# Tuning a minibinder against PduA, residue by residue

The target was the propanediol utilization polyhedral body protein PduA, from the Klebsiella/Raoultella group.

Target sequence: MKSLGVIETRGLVAAVQAVDAACKSAGVSCIGYRKVGSGLVSVCFEGEISAIHTAIERGVAVAALIDPQVKSLTIARPERSVVDALSTLKGRPPRAERCRAA

Starting binder sequence: MSMKEFLRKMRKHLRRFAKKQGVVLSEDIIDDFMSYMQMQFAEVFEKGEVEELSEGEILRKGKEIIDDTVRKLARMLRMINNQ

This is the structural model for those sequences.
Amino acid sequence: MKSLGVIETRGLVAAVQAVDAACKSAGVSCIGYRKVGSGLVSVCFEGEISAIHTAIERGVAVAALIDPQVKSLTIARPERSVVDALSTLKGRPPRAERCRAA
Amino acid sequence: MSMKEFLRKMRKHLRRFAKKQGVVLSEDIIDDFMSYMQMQFAEVFEKGEVEELSEGEILRKGKEIIDDTVRKLARMLRMINNQ
């Protein structure tokens, strides 16, 4: 069972920078992002609990340079319904179109 | 060149480059990028440091930051879509 990490920022740019740093620092994958209202953006990672801790630490450190009020959460043993809710791609820009015949 | 004119040029560049990368940006996300650019370049414009860097160099640096961030966004979206 994989663990989840969540980082919440004001604005998408801080979230994007956090995702980049988190995924480069540990074996996690970004599985979703969501606009959660009032200009806040949430990004969710999946991975082993130790990788999630490393990813969150690095992602928050980078995001804090842009959004000092960045928040985070770790869910070690997430219920299936939580995983499903957090992996939904709501709030993201629509994919413009396929760049290649896929 | 004023901060306002700089941001206008960066907004135009962002729209062009995002389209090239296959990323659709809503207006609130474009505004997020412009706030980030304003933060990154505040000191350059606030203390007259523009006089030490050419307008061309300032524009080039701004475009590089936009391109880098858009590429990271595109990668993030691909990760999400490949799950």

All structures and outcomes described here were predicted by computation, and none was measured in an experiment.

## Helix 3 and the loop before helix 2

The first step was Lys72Glu, in the binder's helix 3. The lysine lay against the target's Asp20, forming a salt bridge with it and a hydrogen bond with Gln17. The variant ranked far worse than the starting design, which remained the incumbent, the best design so far. No reliable bound arrangement emerged. Reversing the charge probably turned an attraction to Asp20 into repulsion.

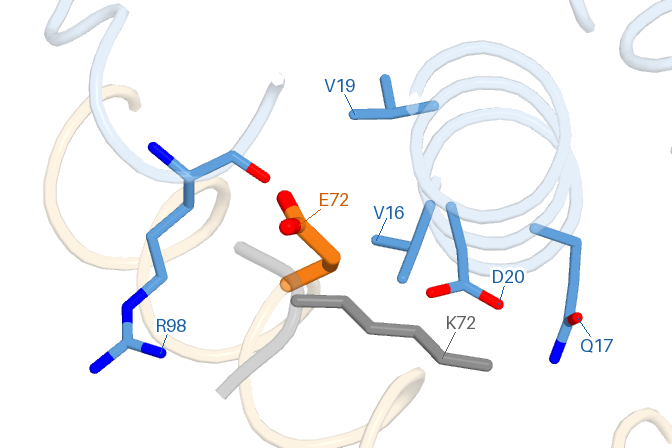
Lys72Glu near the target's Gln17 and Asp20, with the old side chain in gray, the new one in orange and target residues in blue. Each close-up shows one of several predicted models, with close polar atoms joined by dashes; the discussion ignores those that don't recur across predictions.

One helical turn along, Met76Thr replaced a methionine that rested on the target's Val16, Val19 and Tyr33. The predicted effect was negative. Threonine kept Val19 and reached the target's Cys30 but let go of Val16 and Tyr33. Elsewhere, the binder's Lys72 gained contact with Val16, while its Thr69 lost a hydrogen bond to the target's Gln17. A short, partly polar side chain likely covered this hydrophobic patch less well.

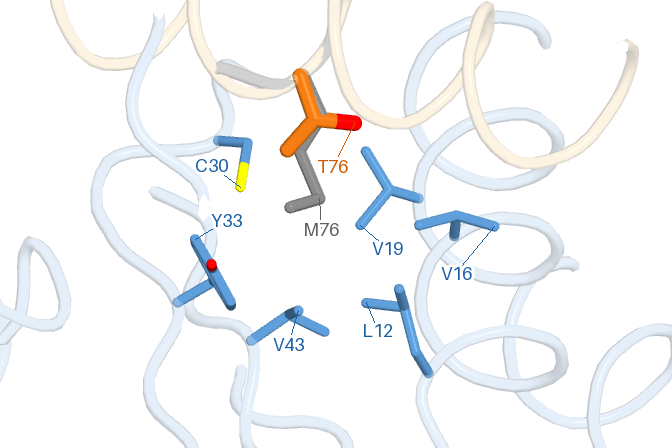
Met76Thr with the target's Val16, Val19, Cys30 and Tyr33.

Val24Ile altered a binder loop residue that had no consistent contact with the target. The ranking was essentially unchanged, and valine stayed. Isoleucine just grazed the target's Pro94, and the binder's Leu77 lost contact with the target's Tyr33. An extra carbon at the margin of the interface apparently mattered little.

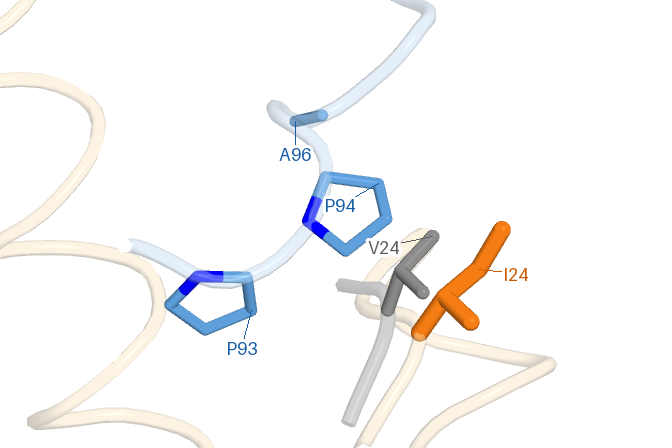
Val24Ile near the target's Pro93, Pro94 and Ala96.

Back in helix 3, Leu73His replaced a leucine that sat against the target's Leu12 and Val16. The variant ranked about level with the incumbent and was not adopted. Histidine touched the same residues, suggesting that its ring could stand in for leucine here despite being more polar.

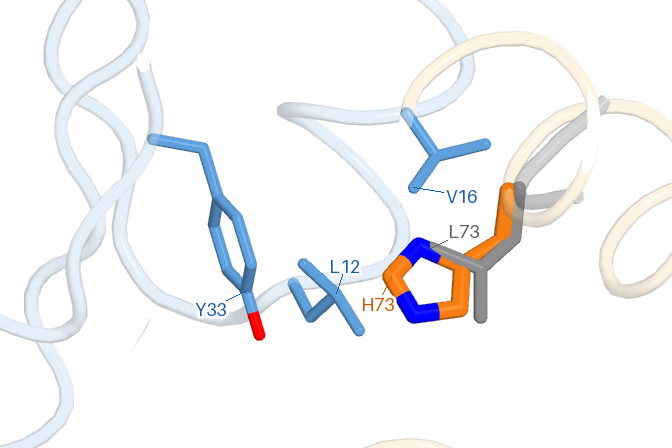
Leu73His with the target's Leu12, Val16 and Tyr33.

Near the end of that helix, Ile80Met changed a residue lying along a target strand, against Cys30, Ile31, Gly32 and Tyr33. This design was predicted to bind more weakly. Methionine kept those contacts and also reached the target's Lys90, adding a hydrogen bond from its own backbone. The contacts did not explain the loss, although a flexible methionine may cost more to hold in place than a branched isoleucine.

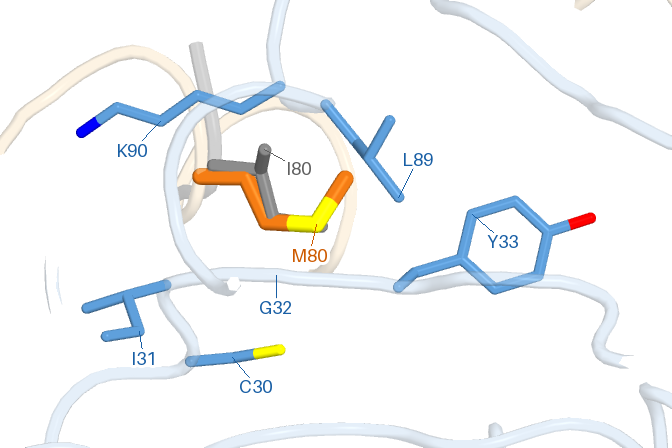
Ile80Met beside the target's Cys30 to Tyr33 and Lys90.

Lys72Ile put a branched hydrocarbon in place of the binder lysine that bonded to the target's Gln17 and Asp20. It ranked far lower than the incumbent, and the binder could not be placed on the target with confidence. Since a neutral side chain had now failed as well as an acidic one, repulsion alone could not account for both results. The lysine's own salt bridge and hydrogen bond probably anchored the interface.

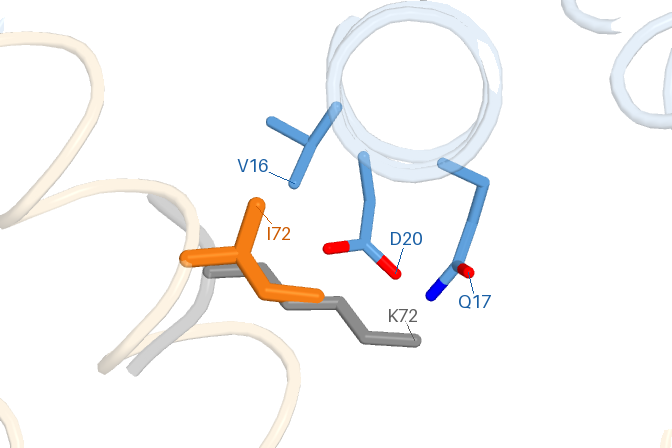
Lys72Ile with the target's Val16, Gln17 and Asp20.

## Around the target's Leu12, Val13 and Lys35

In the binder's helix 2, Phe33Tyr added a hydroxyl to a ring that leaned on the target's Val13. The replacement ranked worse. Tyrosine still touched Val13, so the contacts offered no clear cause. One possibility was that the hydroxyl gave up some contact with water without finding a partner in return.

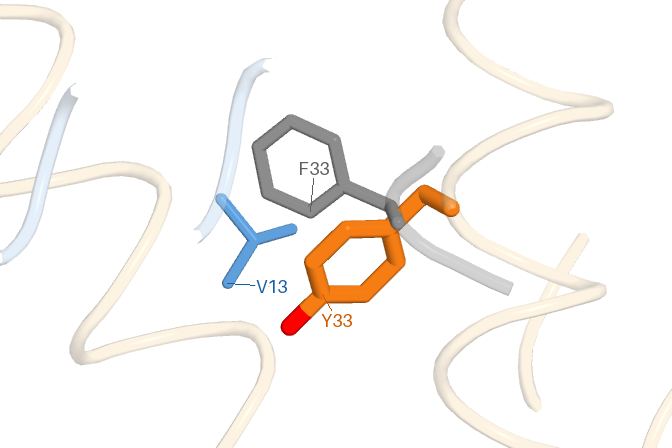
The binder's Phe33Tyr beside the target's Val13.

Thr69Val, in helix 3, exchanged a hydroxyl for a methyl group on a residue that hydrogen-bonded to the target's Gln17. The predicted effect was positive, and this design became the incumbent. Valine gave up the hydrogen bond and settled against the target's Val13. Because the two side chains are similar in size and shape, the gain likely came from a better match to a nonpolar neighbor. A hydrogen bond can be worth little when water could supply it equally well.

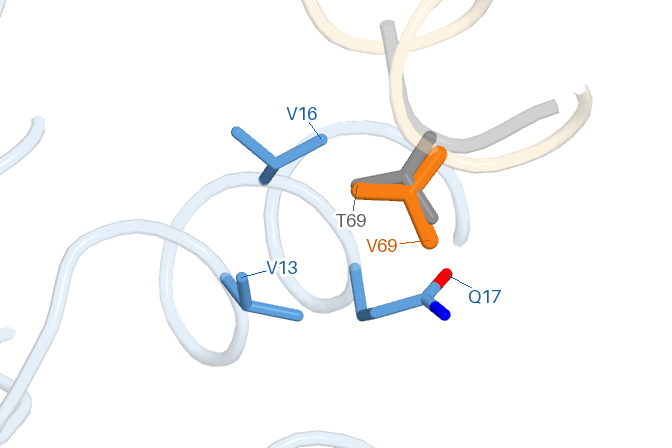
Thr69Val with the target's Val13, Val16 and Gln17.

With Val69 carried forward, the next step was Ile29Tyr in helix 2, where isoleucine touched the target's Leu12, Lys35 and Cys99. The variant ranked lower. Tyrosine kept Leu12 and Lys35 and met the target's Glu97 instead of Cys99, while the binder's Asp32 lost its hydrogen bond to the Leu12 backbone. The bulky ring may have disturbed that neighboring interaction.

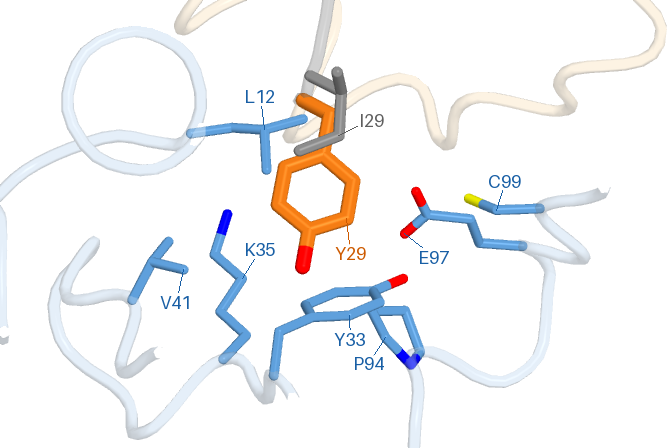
Ile29Tyr among the target's Leu12, Lys35, Glu97 and Cys99.

Ile29Asp placed a short acidic side chain at the same site, again replacing the isoleucine that met the target's Leu12, Lys35 and Cys99. This design was predicted to bind more tightly and took over as the incumbent. Aspartate stayed against Leu12 and formed a salt bridge with Lys35, while the binder's Asp28 lost its own bridge to that lysine. The binder's Asp32 also gained a hydrogen bond to the backbone of the target's Val13. The salt bridge had therefore only moved, and the benefit plausibly came from its better placement together with the new backbone bond.

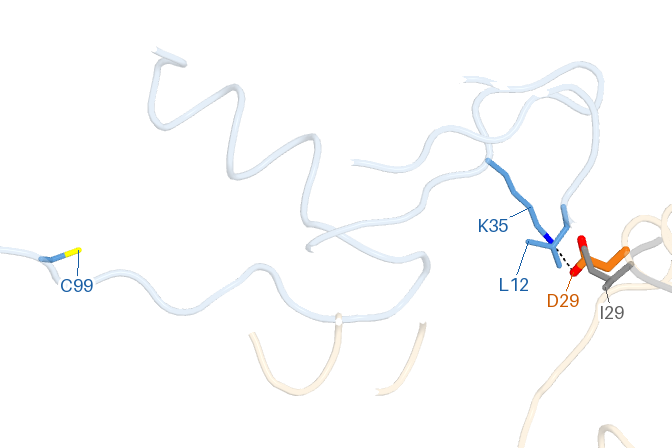
Ile29Asp with the target's Leu12, Lys35 and Cys99.

On the design carrying Asp29 and Val69, Asp67Asn removed a charge from a helix 3 residue with no lasting target contact. The predicted effect was neutral, so aspartate was retained. Asparagine did not engage the target either, and the charge presumably lay too far away to matter.

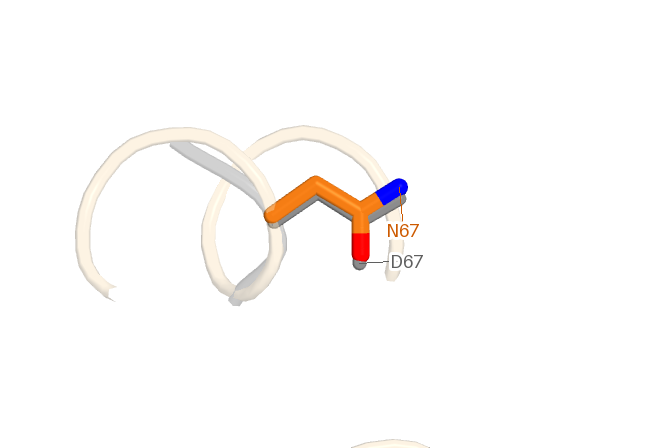
Asp67Asn, with no target residue close enough to be drawn.

Asp29His replaced the binder aspartate that touched the target's Leu12 and paired with Lys35. It ranked worse than the incumbent. The binder shifted on the target, with histidine contacting the target's Leu12, Pro93 and Pro94 and hydrogen-bonding to its Tyr33 and the backbone of Arg92. The salt bridge disappeared, as did the hydrogen bonds from the binder's Asp32 and Tyr36 to the target's Val13 and Gln17, respectively. The binder's Arg75 also came near the like-charged Lys24 of the target. The new contacts apparently could not repay these costs, and, as with tyrosine, a ring seemed a poor match for this site.

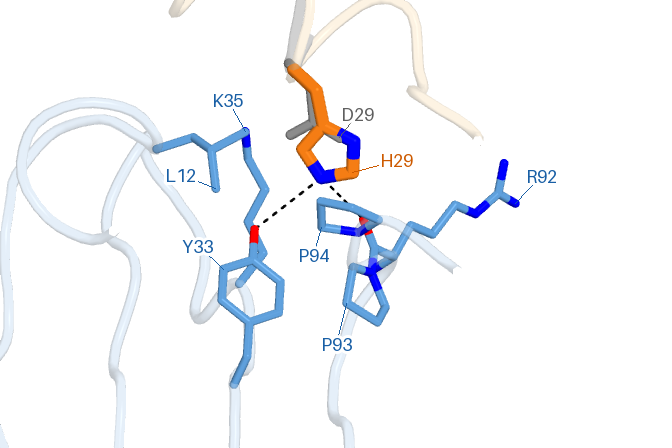
Asp29His, with the old binder laid onto the new pose, near the target's Leu12, Tyr33, Lys35 and Arg92 to Pro94.

## The target's strand and helix, and the interface margins

Ile80Tyr introduced an aromatic ring where the binder's isoleucine lay along the target strand from Cys30 to Tyr33. Weaker binding was predicted. Tyrosine held on to Ile31, Gly32 and Tyr33 but lost Cys30, and the binder's Met79 lost contact with the target's Ser29. Taken with the methionine result, this suggested that the strand suited the compact shape of isoleucine better than a longer or larger side chain.

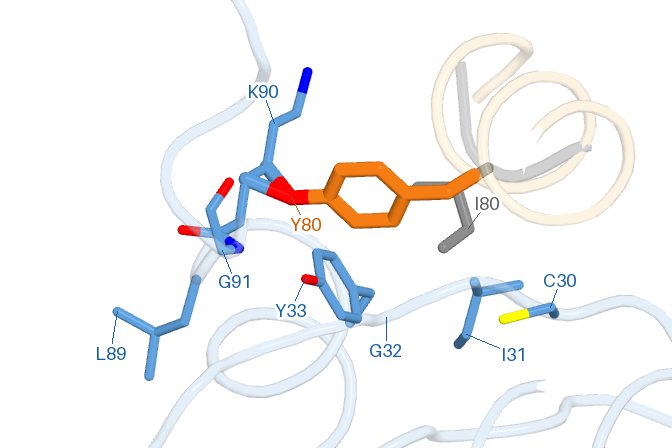
Ile80Tyr beside the target's Cys30 to Tyr33 and Leu89 to Gly91.

Gln40Arg added a positive charge in the binder's helix 2, where glutamine made no persistent contact with the target. The ranking hardly moved, and the incumbent stood. Even with its longer reach, arginine found no stable partner, which probably explained the lack of effect.

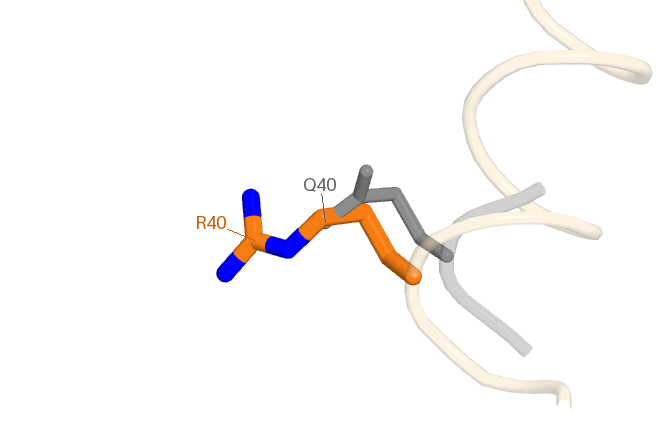
Gln40Arg, with no target residue near enough to appear.

Val69Phe enlarged the helix 3 residue that rested on the target's Val13. The predicted effect was negative. Phenylalanine spread across the target's Leu12, Val13 and Val16, but other binder residues lost their target partners: Tyr36 its hydrogen bond to Gln17, Met39 its contact with Ile66, and Met79 its contact with Ser29. The binder's Arg75 also approached the target's Lys24. The ring may have acted as a wedge, which would mean that the site favored a side chain both nonpolar and small.

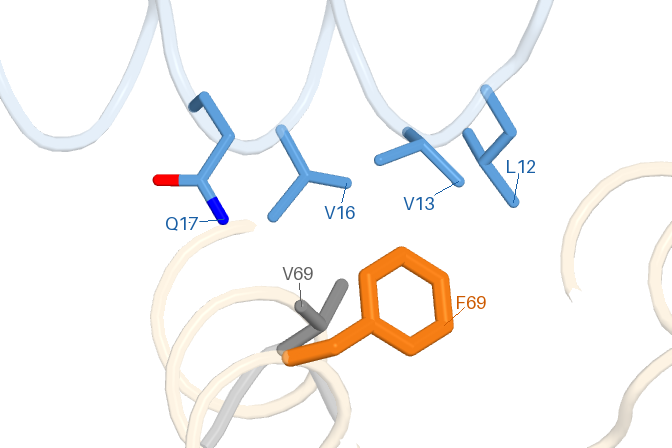
Val69Phe with the target's Leu12, Val13, Val16 and Gln17.

Leu25Val shortened a binder loop residue that only brushed the target's Leu12. The two designs ranked about equally, and leucine was kept. Valine made no regular contact with the target, so the original light touch had probably contributed little.

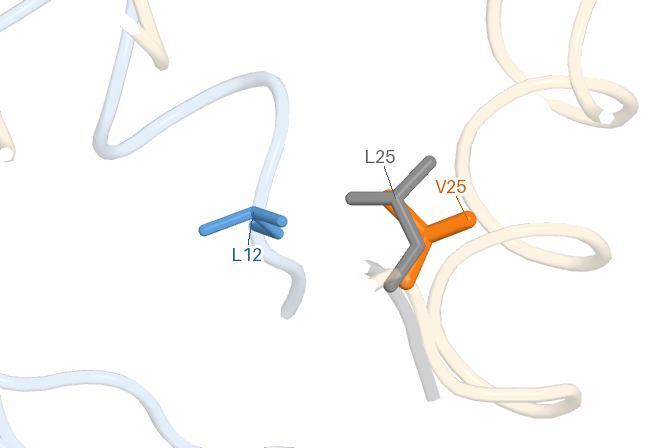
Leu25Val near the target's Leu12.

## The interface as a whole

The best design was Ile29Asp/Thr69Val. It ranked far higher than the starting design, and its interface was predicted with confidence.

Final binder sequence: MSMKEFLRKMRKHLRRFAKKQGVVLSEDDIDDFMSYMQMQFAEVFEKGEVEELSEGEILRKGKEIIDDVVRKLARMLRMINNQ

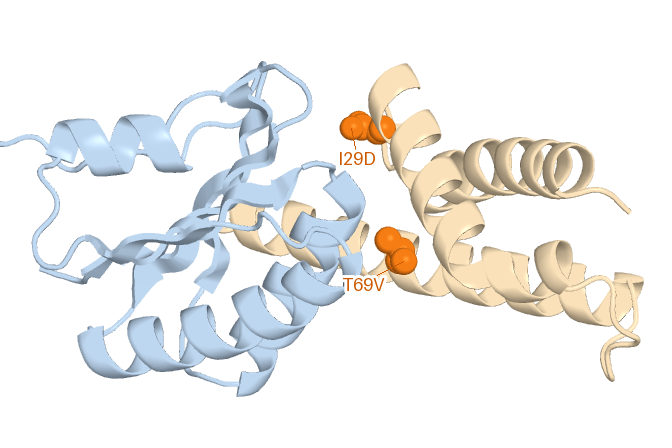
The final complex, with the target in pale blue, the binder in pale orange and the side chains of binder Asp29 and Val69 as orange spheres.

The predictions favored a binder that answered the target's charges. Binder Lys72 paired with the target's Asp20 and Gln17 and was the most sensitive position tested, while binder Arg75 also bridged to Asp20. At binder position 29, a short acidic side chain suited the target's Lys35 and left binder Asp32 bonded to the target backbone at Leu12 and Val13.

They also favored nonpolar binder side chains of fitting size: Val69 and Phe33 against the target's Val13, Met76 across its Val19 and Tyr33, and Ile80 along its strand from Cys30 to Tyr33. Binder position 73 accepted either leucine or histidine. The binder's Tyr36, Met39, Leu77, Met79 and Gln83 completed the modelled interface but, like Asp32 and Arg75, were never varied.

The changes to avoid, by these predictions, were removing the lysine at binder position 72, placing rings at 29, 69 or 80, lengthening 80 to methionine, shortening 76 to threonine and adding a hydroxyl at 33. The replacements at the peripheral positions 24, 25, 40 and 67 made little difference. Matching charge and shape counted for more than reaching additional target residues.